The target is an IS110 family transposase from Neisseria, and the sequence below may be only one domain of it. Enzymes of this family move stretches of DNA from place to place.

Target sequence: MYLGIDVSKLTIDCCLIADDQNHQKKFQNNKGGFEQLIKWLQSHKVSDKLHCVCEATGTYYEALAEYLYSRYTITVENPRKIKGYAIAELQRSKTDTQDAKLIAQYCQDRKHKLKAWQPPAKEQKQLQEIARYLDYLKQQRATEKAKQHEAPDYIKSHIQTTISNLTAQIQTVKKQLLQFYKDNPSYNDLRKRLKTITGIGEQATAVLLSTYKRHEFKN

The binder is a 67-residue minibinder with two helices. It starts from this sequence.

Starting binder: PSREENEEFMRVLKIALRYLLRRLRELEEKARRGEATEKDYEEMVVVTYQIIRVIREMRRLARALRQ

Computed backbone of the complex, before any changes:
């Protein structure tokens, strides 16, 4: 039995392949939707040997993958590999339902080559969240700066206040990032080496290190 | 740095290279669709330079690991 999942911000489109039959259903991309997904899988008598696949597109897959990790084998696959598979099978994406079917077929055909996904270590997750929030704040500040350029004078002071508040929050999160490196010397050592590469600064370093799976052996 | 530290850093550099190549491809595709801003083109230049520097560091580290 194989499950393909096409993940979006608000929904997950699922295709279950069982006994050469395709079963398709859409759920919400939240805990309630995940609970309904499990009930739906149980109604099809799915065992704990189910292999699930979803694409690593953005961050929308993370809650789903963590929910399924404790129950089934899940692979979070590179979208380009699934696109390459689709081209080789002469298939064309037409709807999200067809995309979920394609992902399920990919799982069935590639099962022996797929790696089981595991959630990141505690420290890696912490770095990911800090780096993501810092990026979020910087993007919001850039949006406000763009608004200020075209804003009428009676609005500009409100926009400037928002920019100042965002700048203060950015500095606070930057201090949190530096504290993370102090608390995690092995990450700090990698950070220092990465920063010697011209053009790679603190933001790029945090993003890059947040994707690196660092296995904790023991302290 | 120890051999083990260099081996770990090589793994980090490979991840960095893969990330930067993906980012460059995304920017190039945006440009092909006519959706790229001037900031996007500036980022393409920066990312290309970062790729070159990462590759040079990987070469240096590979030489050190052969000892």
């Amino acid at each position: 039995m194989y499950l393909g999942i096409d993940v979006s911000k608000l929904t997950i489109d699922c295709c279950l392949i069982a006994d050469d039959q395709n079963h398709q259903k859409k759920f919400q991309n939240n805990k309630g939707g995940f609970e309904q997904l499990i009930k739906w899988l149980q109604s099809h008598k799915v065992s704990d040997k189910l292999h699930c696949v979803c694409e690593a597109t953005g961050t929308y897959y993370e809650a789903l993958a963590e929910y399924l990790y404790s129950r089934y084998t899940i692979t979070v696959e590179n979208p380009r590999k699934i696109k390459g598979y689709a081209i080789a099978e002469l298939q064309r994406s037409k709807t999200d339902t067809q995309d979920a079917k394609l992902i399920a077929q990919y799982c069935q055909d590639r099962k022996h080559k797929l790696k089981a996904w595991q959630p990141p270590a505690k420290e890696q997750k912490q770095l990911q969240e800090i780096a993501r929030y810092l990026d979020y704040l910087k993007q919001q500040r850039a949006t406000e700066k763009a608004k200020q350029h075209e804003a009428p004078d009676y609005i500009k002071s409100h926009i400037q206040t928002t920019i100042s508040n965002l700048t203060a929050q950015i500095q606070t999160v930057k201090k949190q990032l530096l504290q993370f490196y102090k608390d995690n010397p092995s990450y700090n050592d990698l950070r220092k080496r990465l920063k010697t590469i011209t053009g790679i600064g603190e933001q790029a370093t945090a993003v890059l290190l947040s994707t690196y799976k660092r296995h904790e052996f023991k302290n | 740095p120890s051999r083990e530290e260099n081996e770990e850093f090589m793994r980090v550099l490979k991840i960095a290279l893969r990330y930067l190549l993906r980012r460059l491809r995304e920017l190039e595709e945006k440009a092909r669709r006519g959706e790229a801003t001037e900031k996007d083109y500036e980022e393409m230049v920066v990312v290309t330079y970062q790729i070159i520097r990462v590759i040079r560091e990987m070469r240096r580290l590979a030489r050190a690991l052969r000892q």

The site on the target is built mainly from helix residues L190, R193, L194, T196, V207, L208, T211, R214 and F217, with A142, A204 and L209 also nearby. Loop residues I197, T198, G199, I200 and Y212 complete it. It is largely greasy, with two positive charges (R193 and R214) and several polar groups at its edges.

In the starting model, the binder's helix 1 covers the target's helices. F9 rests against R193 and L194, and V12 against L190, L194 and Y212. E8 forms a salt bridge with R214 and an H-bond to Y212, while N6 H-bonds to R193. Helix 2 lies over the loop, where Q50 H-bonds to the backbone of G199 and Y49 covers T198.

Every verdict on binding here is a prediction resting on how a modelled interface scores; the structures are computed too, and nothing has been measured. Each variant is compared with the parent sequence, meaning the best design so far.

## P1R and V54F

This variant joins P1R, in the loop before helix 1, with V54F in helix 2, and is predicted to impair binding severely. The parent sequence stays as it is. In the parent, P1 only grazes the target's R193, and V54 sits loosely beside I197 and I200. The variant's model is too uncertain to show what R1 and F54 do, so the contacts cannot explain the drop. One possible factor is that R1 brings a positive charge towards the positive R193. The two mutations are not separated.

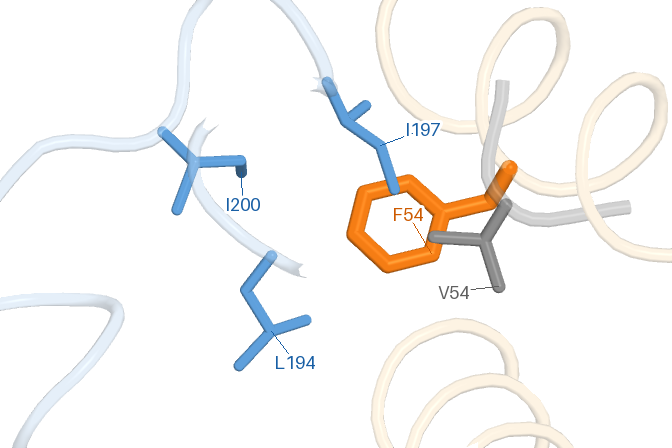
V54F in close-up, with the old side chain in gray, the new one in orange and target residues L194, I197 and I200 in blue. Throughout, dashed lines are the polar contacts of just the one model drawn; only those that persist from model to model count as bonds in the text.

## E57R

E57R, in helix 2, is predicted to improve binding, and the variant becomes the new parent sequence. E57 lies against the target's I197 and makes no polar contact. R57 keeps that contact and adds an H-bond to T196. The likely benefit is that the long arginine serves both neighbors at once, its carbon chain suiting the greasy isoleucine and its polar end the threonine.

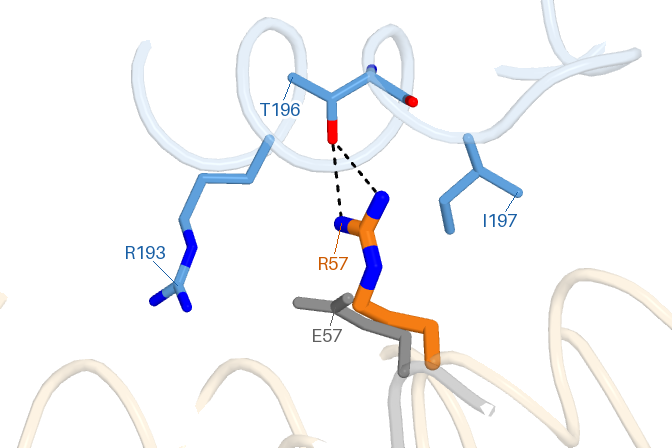
E57R in close-up, with target residues R193, T196 and I197.

## K39R and R53N

With K39R and R53N, both in helix 2, binding is expected to improve again, so both mutations are carried forward. K39 is only loosely near the target's A142, and R39 is much the same, reaching the edge of T143 as well. The clearer change is at position 53. R53 has only slight contact with I197 and T198, whereas N53 rests against T198 and H-bonds to its backbone. A short polar side chain probably suits this close stretch of loop. Y19 also gains contact with T211, and L20 with L208. The pair was tested together, so the credit cannot be assigned with certainty.

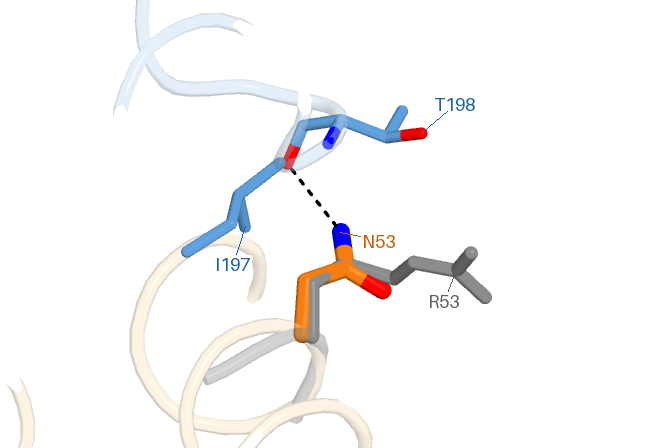
R53N in close-up, with target residues I197 and T198.

## F9L and R25Q

F9L and R25Q, both in helix 1, are together predicted to hurt binding badly, and the parent sequence is kept. F9 covers the target's R193 and L194, and L9 still touches both. R25 sits near R80, a like charge, and Q25 removes that clash without settling on any target residue. Y19 loses T211 and L20 loses L208, while Q50 gains I200. These shifts look too small to account for so large a drop. Leucine is smaller than phenylalanine and lacks its aromatic ring, which may matter, but the pair leaves this open.

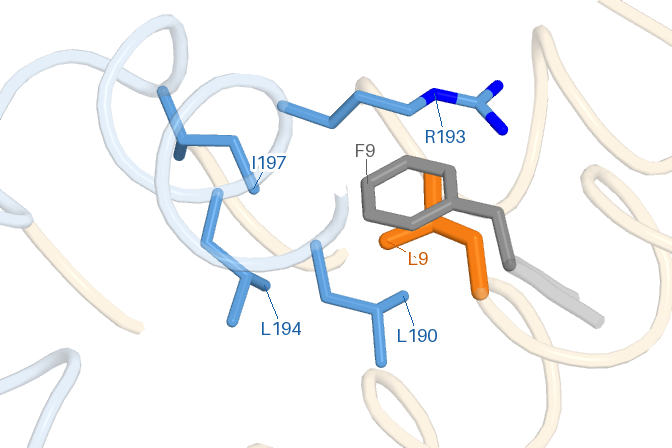
F9L in close-up, with target residues L190, R193, L194 and I197.

## Y49M

Y49M, in helix 2, is expected to leave binding about where it was, and the parent sequence does not change. Y49 lies over the target's T198 and G199; M49 keeps only a faint contact with G199, and the neighboring N53 no longer rests against T198. Losing this much contact at so little predicted cost suggests that the tyrosine's ring contributes little here.

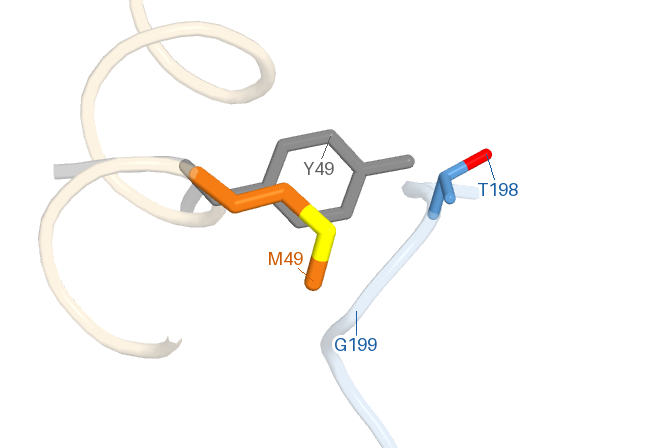
Y49M in close-up, with target residues T198 and G199.

## N6W and V12M

Two helix 1 mutations, N6W and V12M, make up this variant, which is predicted to impair binding severely; the parent sequence stands. N6 H-bonds to the target's R193, but W6 merely brushes it. V12 sits among L190, L194 and Y212, and M12 gives up L190 for L209. E5 gains a backbone H-bond to R193, yet E8 loses its contact with the side chains of L190 and Y212. A likely part of the cost is that a large, mostly greasy tryptophan replaces a small polar partner beside a charged arginine. How the harm divides between the two mutations is unknown.

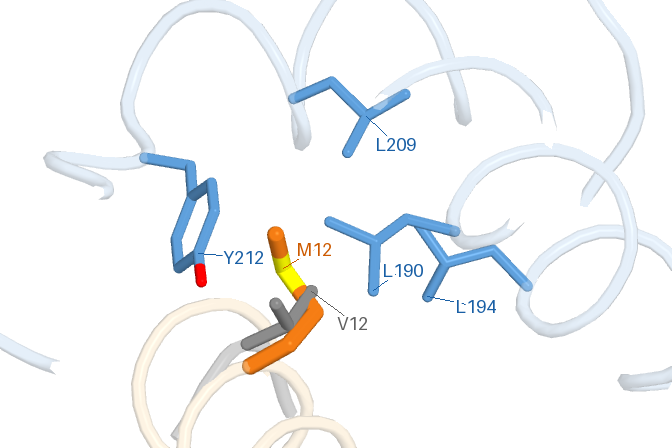
V12M in close-up, with target residues L190, L194, L209 and Y212.

## F9R and R57A

Combining F9R in helix 1 with R57A in helix 2 is expected to hurt binding badly, so neither is kept. In the parent, F9 covers the target's R193 and L194, while R57 H-bonds to T196 and rests against I197. The variant's model is not reliable enough to read any new contacts. By charge alone, R9 is a poor match for R193, and A57 is too short and greasy to replace arginine's H-bond. Either change could be responsible, or both.

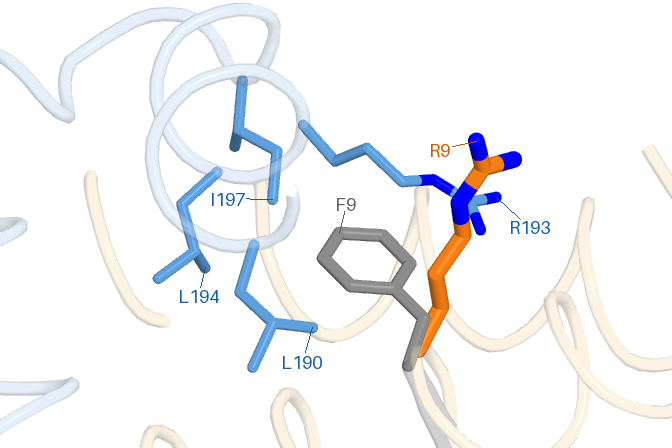
F9R laid onto the earlier design's pose, with target residues L190, R193, L194 and I197.

## E8D

E8D, in helix 1, is predicted to impair binding, and the parent sequence is retained. E8 does several jobs at once: it lies against the target's L190 and Y212, H-bonds to Y212 and forms a salt bridge with R214. D8 keeps only the H-bond. The negative charge is still there, so the probable fault is length, with aspartate one carbon shorter and the salt bridge lost. Y19 and L20 also lose their contacts with T211 and L208.

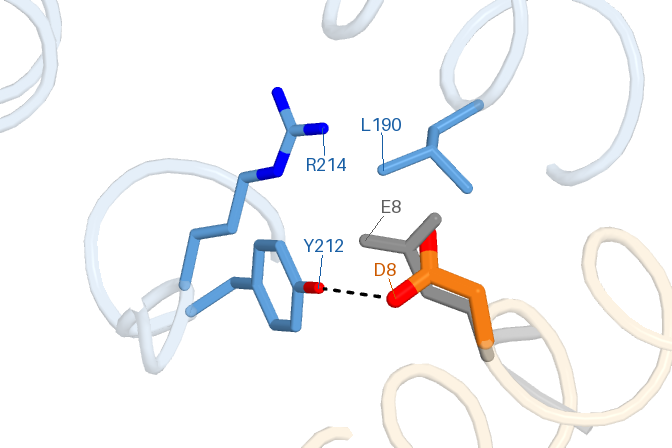
E8D in close-up, with target residues L190, Y212 and R214.

## E5T

E5T, near the start of helix 1, is expected to make little difference to binding, and the parent sequence carries on. E5 has only slight contact with the target's R193, and so does T5. P1 loses its contact with R193, again at no clear predicted cost. Glutamate's charge seems to earn little at this position, probably because it is not firmly engaged.

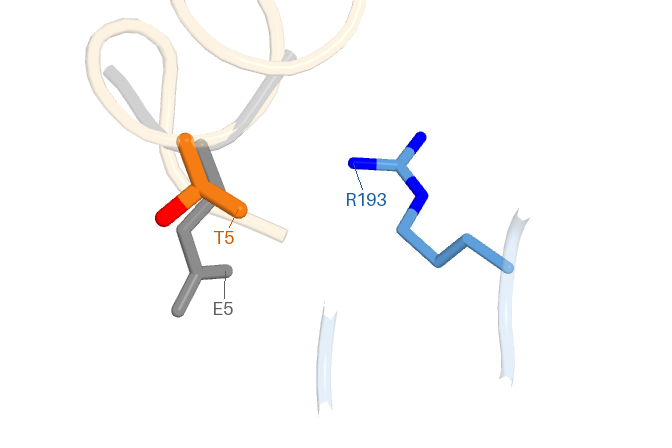
E5T in close-up, with target residue R193.

## E8W

At position 8 again, E8W is predicted to impair binding severely, and E8 remains in the parent sequence. W8 still rests against the target's L190, but the H-bond to Y212 and the salt bridge with R214 are gone. New contacts appear elsewhere, including Q50 with I200 and R57 with T196, while P1, I15 and L20 each lose one. The simplest reading is that tryptophan, having no charge, cannot answer R214.

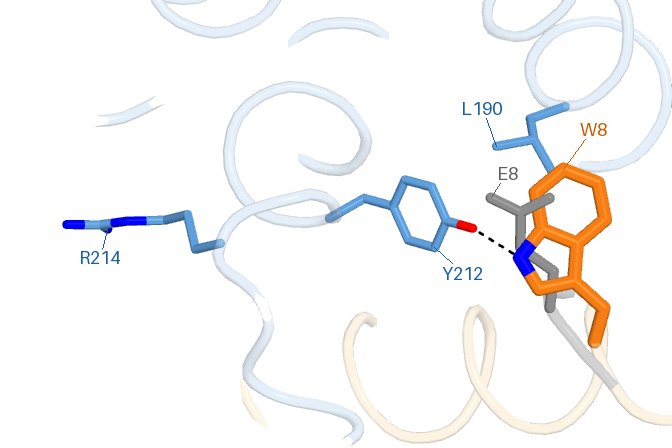
E8W in close-up, with target residues L190, Y212 and R214.

## F9W and R57S

This variant pairs F9W in helix 1 with R57S in helix 2 and is expected to hurt binding badly, so it is set aside. W9 keeps F9's contacts with the target's R193 and L194 and even adds I197. S57, however, loses the H-bond to T196 and most of the contact with I197. N6 also loses its H-bond to R193, and E8 its contact with L190. Serine is probably too short to do arginine's work, though the larger ring at position 9 may also disturb its surroundings.

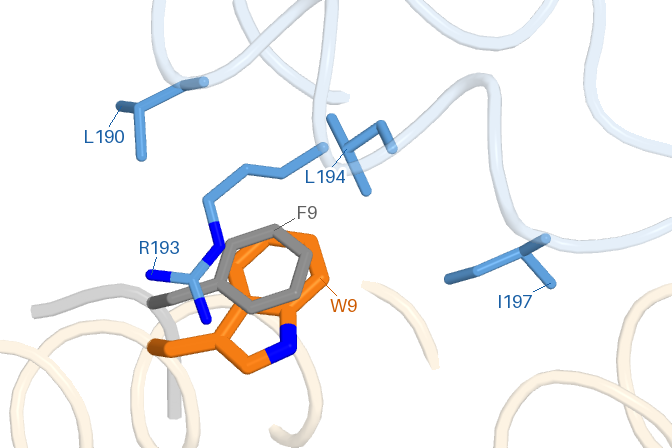
F9W in close-up, with target residues L190, R193, L194 and I197.

## F9L and R11Y

F9L returns, now joined by R11Y, also in helix 1. Together they are predicted to impair binding, and the parent sequence is unchanged. L9 keeps the target's R193 but loses L194. R11 makes slight contact with Y212 and F217, while Y11 lies firmly against both, as an aromatic residue might be expected to. That gain does not rescue the variant. I15 and Y19 lose T211, and L20 loses L208, so the damage may lie in the smaller residue at position 9 or in these wider shifts.

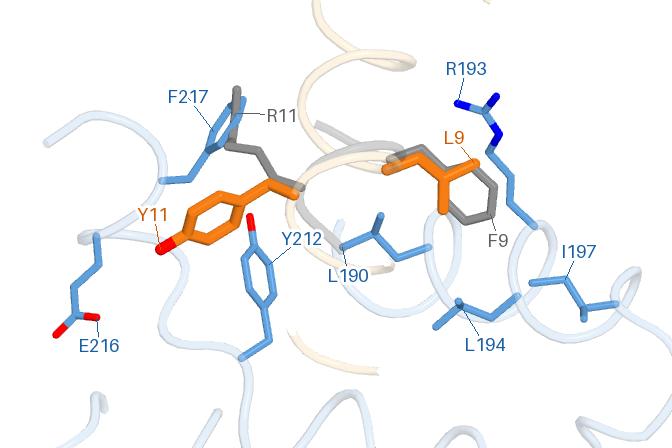
F9L and R11Y in close-up, with target residues L190, R193, L194, I197, Y212, E216 and F217.

## S2T and R66A

S2T, in the opening loop, and R66A, near the end of helix 2, are together expected to leave binding essentially unchanged, and neither is adopted. None of the four side chains, old or new, holds a steady contact with the target, which fits the flat result. Y19 loses T211 and L20 loses L208 here as well, so those two contacts appear to carry little weight by themselves.

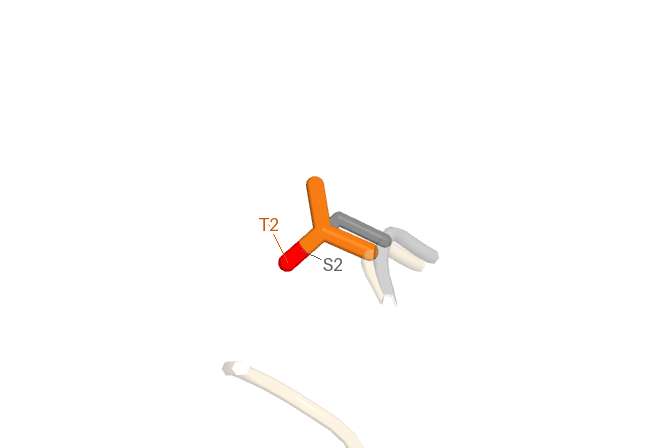
S2T in close-up, with no target residue near enough to be drawn.

## R57Q

R57Q, in helix 2, is predicted to impair binding, and R57 stays. Q57 still rests against the target's I197 but loses the H-bond to T196; L20 also loses L208. Glutamine is polar yet shorter than arginine and uncharged, so reach is a likely reason for the loss. With no other mutation present, this is the cleanest evidence that arginine is preferred to another polar residue here.

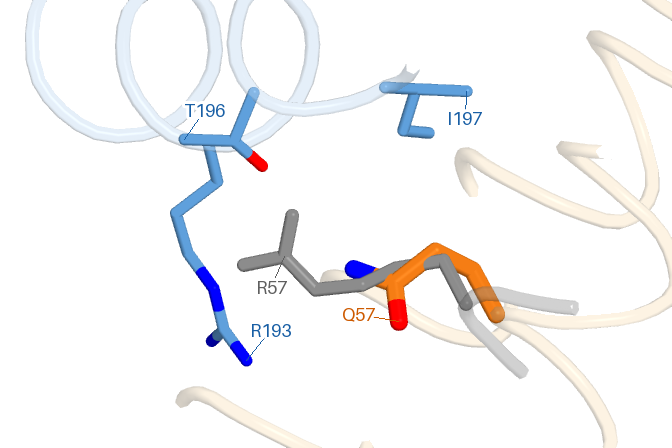
R57Q in close-up, with target residues R193, T196 and I197.

## I15S and V54I

I15S in helix 1 and V54I in helix 2 are together predicted to improve binding, and this variant becomes the parent sequence. I15 lies against the target's T211, Y212 and F217. S15 gives up F217 but H-bonds to both the side chain and the backbone of T211, and it still touches Y212. I54 rests squarely against I197 and I200, which V54 only grazes. A small polar group facing a threonine and a slightly larger greasy one facing two isoleucines are both sensible matches. The model does not show which matters more.

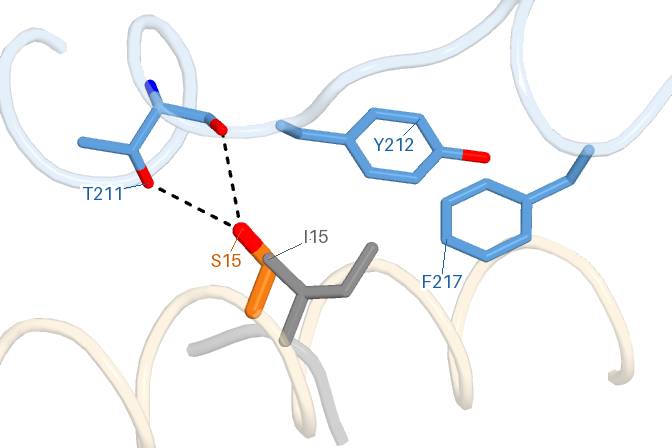
I15S in close-up, with target residues T211, Y212 and F217.

## The final design

The last variant is the overall best. It carries I15S, K39R, R53N, V54I and E57R, and is predicted to bind far better than the starting design, with a confidently modelled interface.

Final binder: PSREENEEFMRVLKSALRYLLRRLRELEEKARRGEATERDYEEMVVVTYQIINIIRRMRRLARALRQ

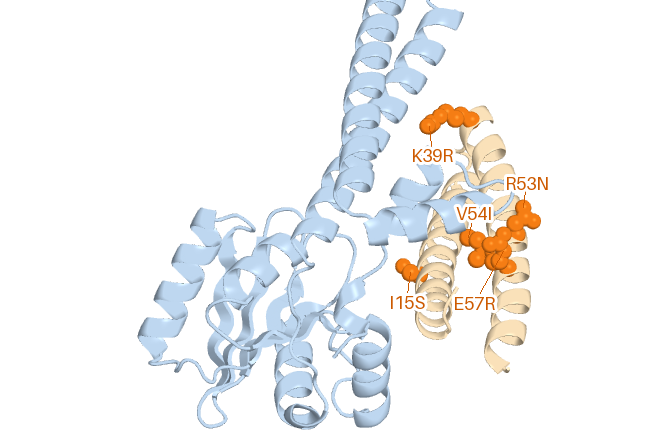
The whole final complex, with the target in pale blue, the binder in pale orange and the side chains that differ from the start as orange spheres.

## What this target wants from a binder

The predictions favor a glutamate at position 8, long enough to reach R214 and Y212 together. Both a shorter acid and an uncharged aromatic do worse there. They also favor arginine at 57, which spans I197 and T196; glutamine alone is worse, and alanine and serine appear only in poor pairs.

Phenylalanine at 9, over R193 and L194, looks worth keeping. Leucine, arginine and tryptophan all occur in losing variants, though never alone. The same caution applies to N6 beside R193 and V12 in the greasy patch.

Against the loop, the predictions favor a small polar residue at 53 for the T198 backbone and a mid-sized greasy one at 54 for I197 and I200; phenylalanine at 54 fares badly, but only alongside P1R. Serine at 15 suits T211. These gains also come from pairs. Positions 2, 5, 49 and 66 seem tolerant of the changes tried.

Best avoided are losing the charge that meets R214, shortening the side chain that reaches T196, and placing new positive charge near R193, although this last point rests on paired mutations. Extra contacts alone are a poor guide, since several variants gain some and are still predicted to bind worse.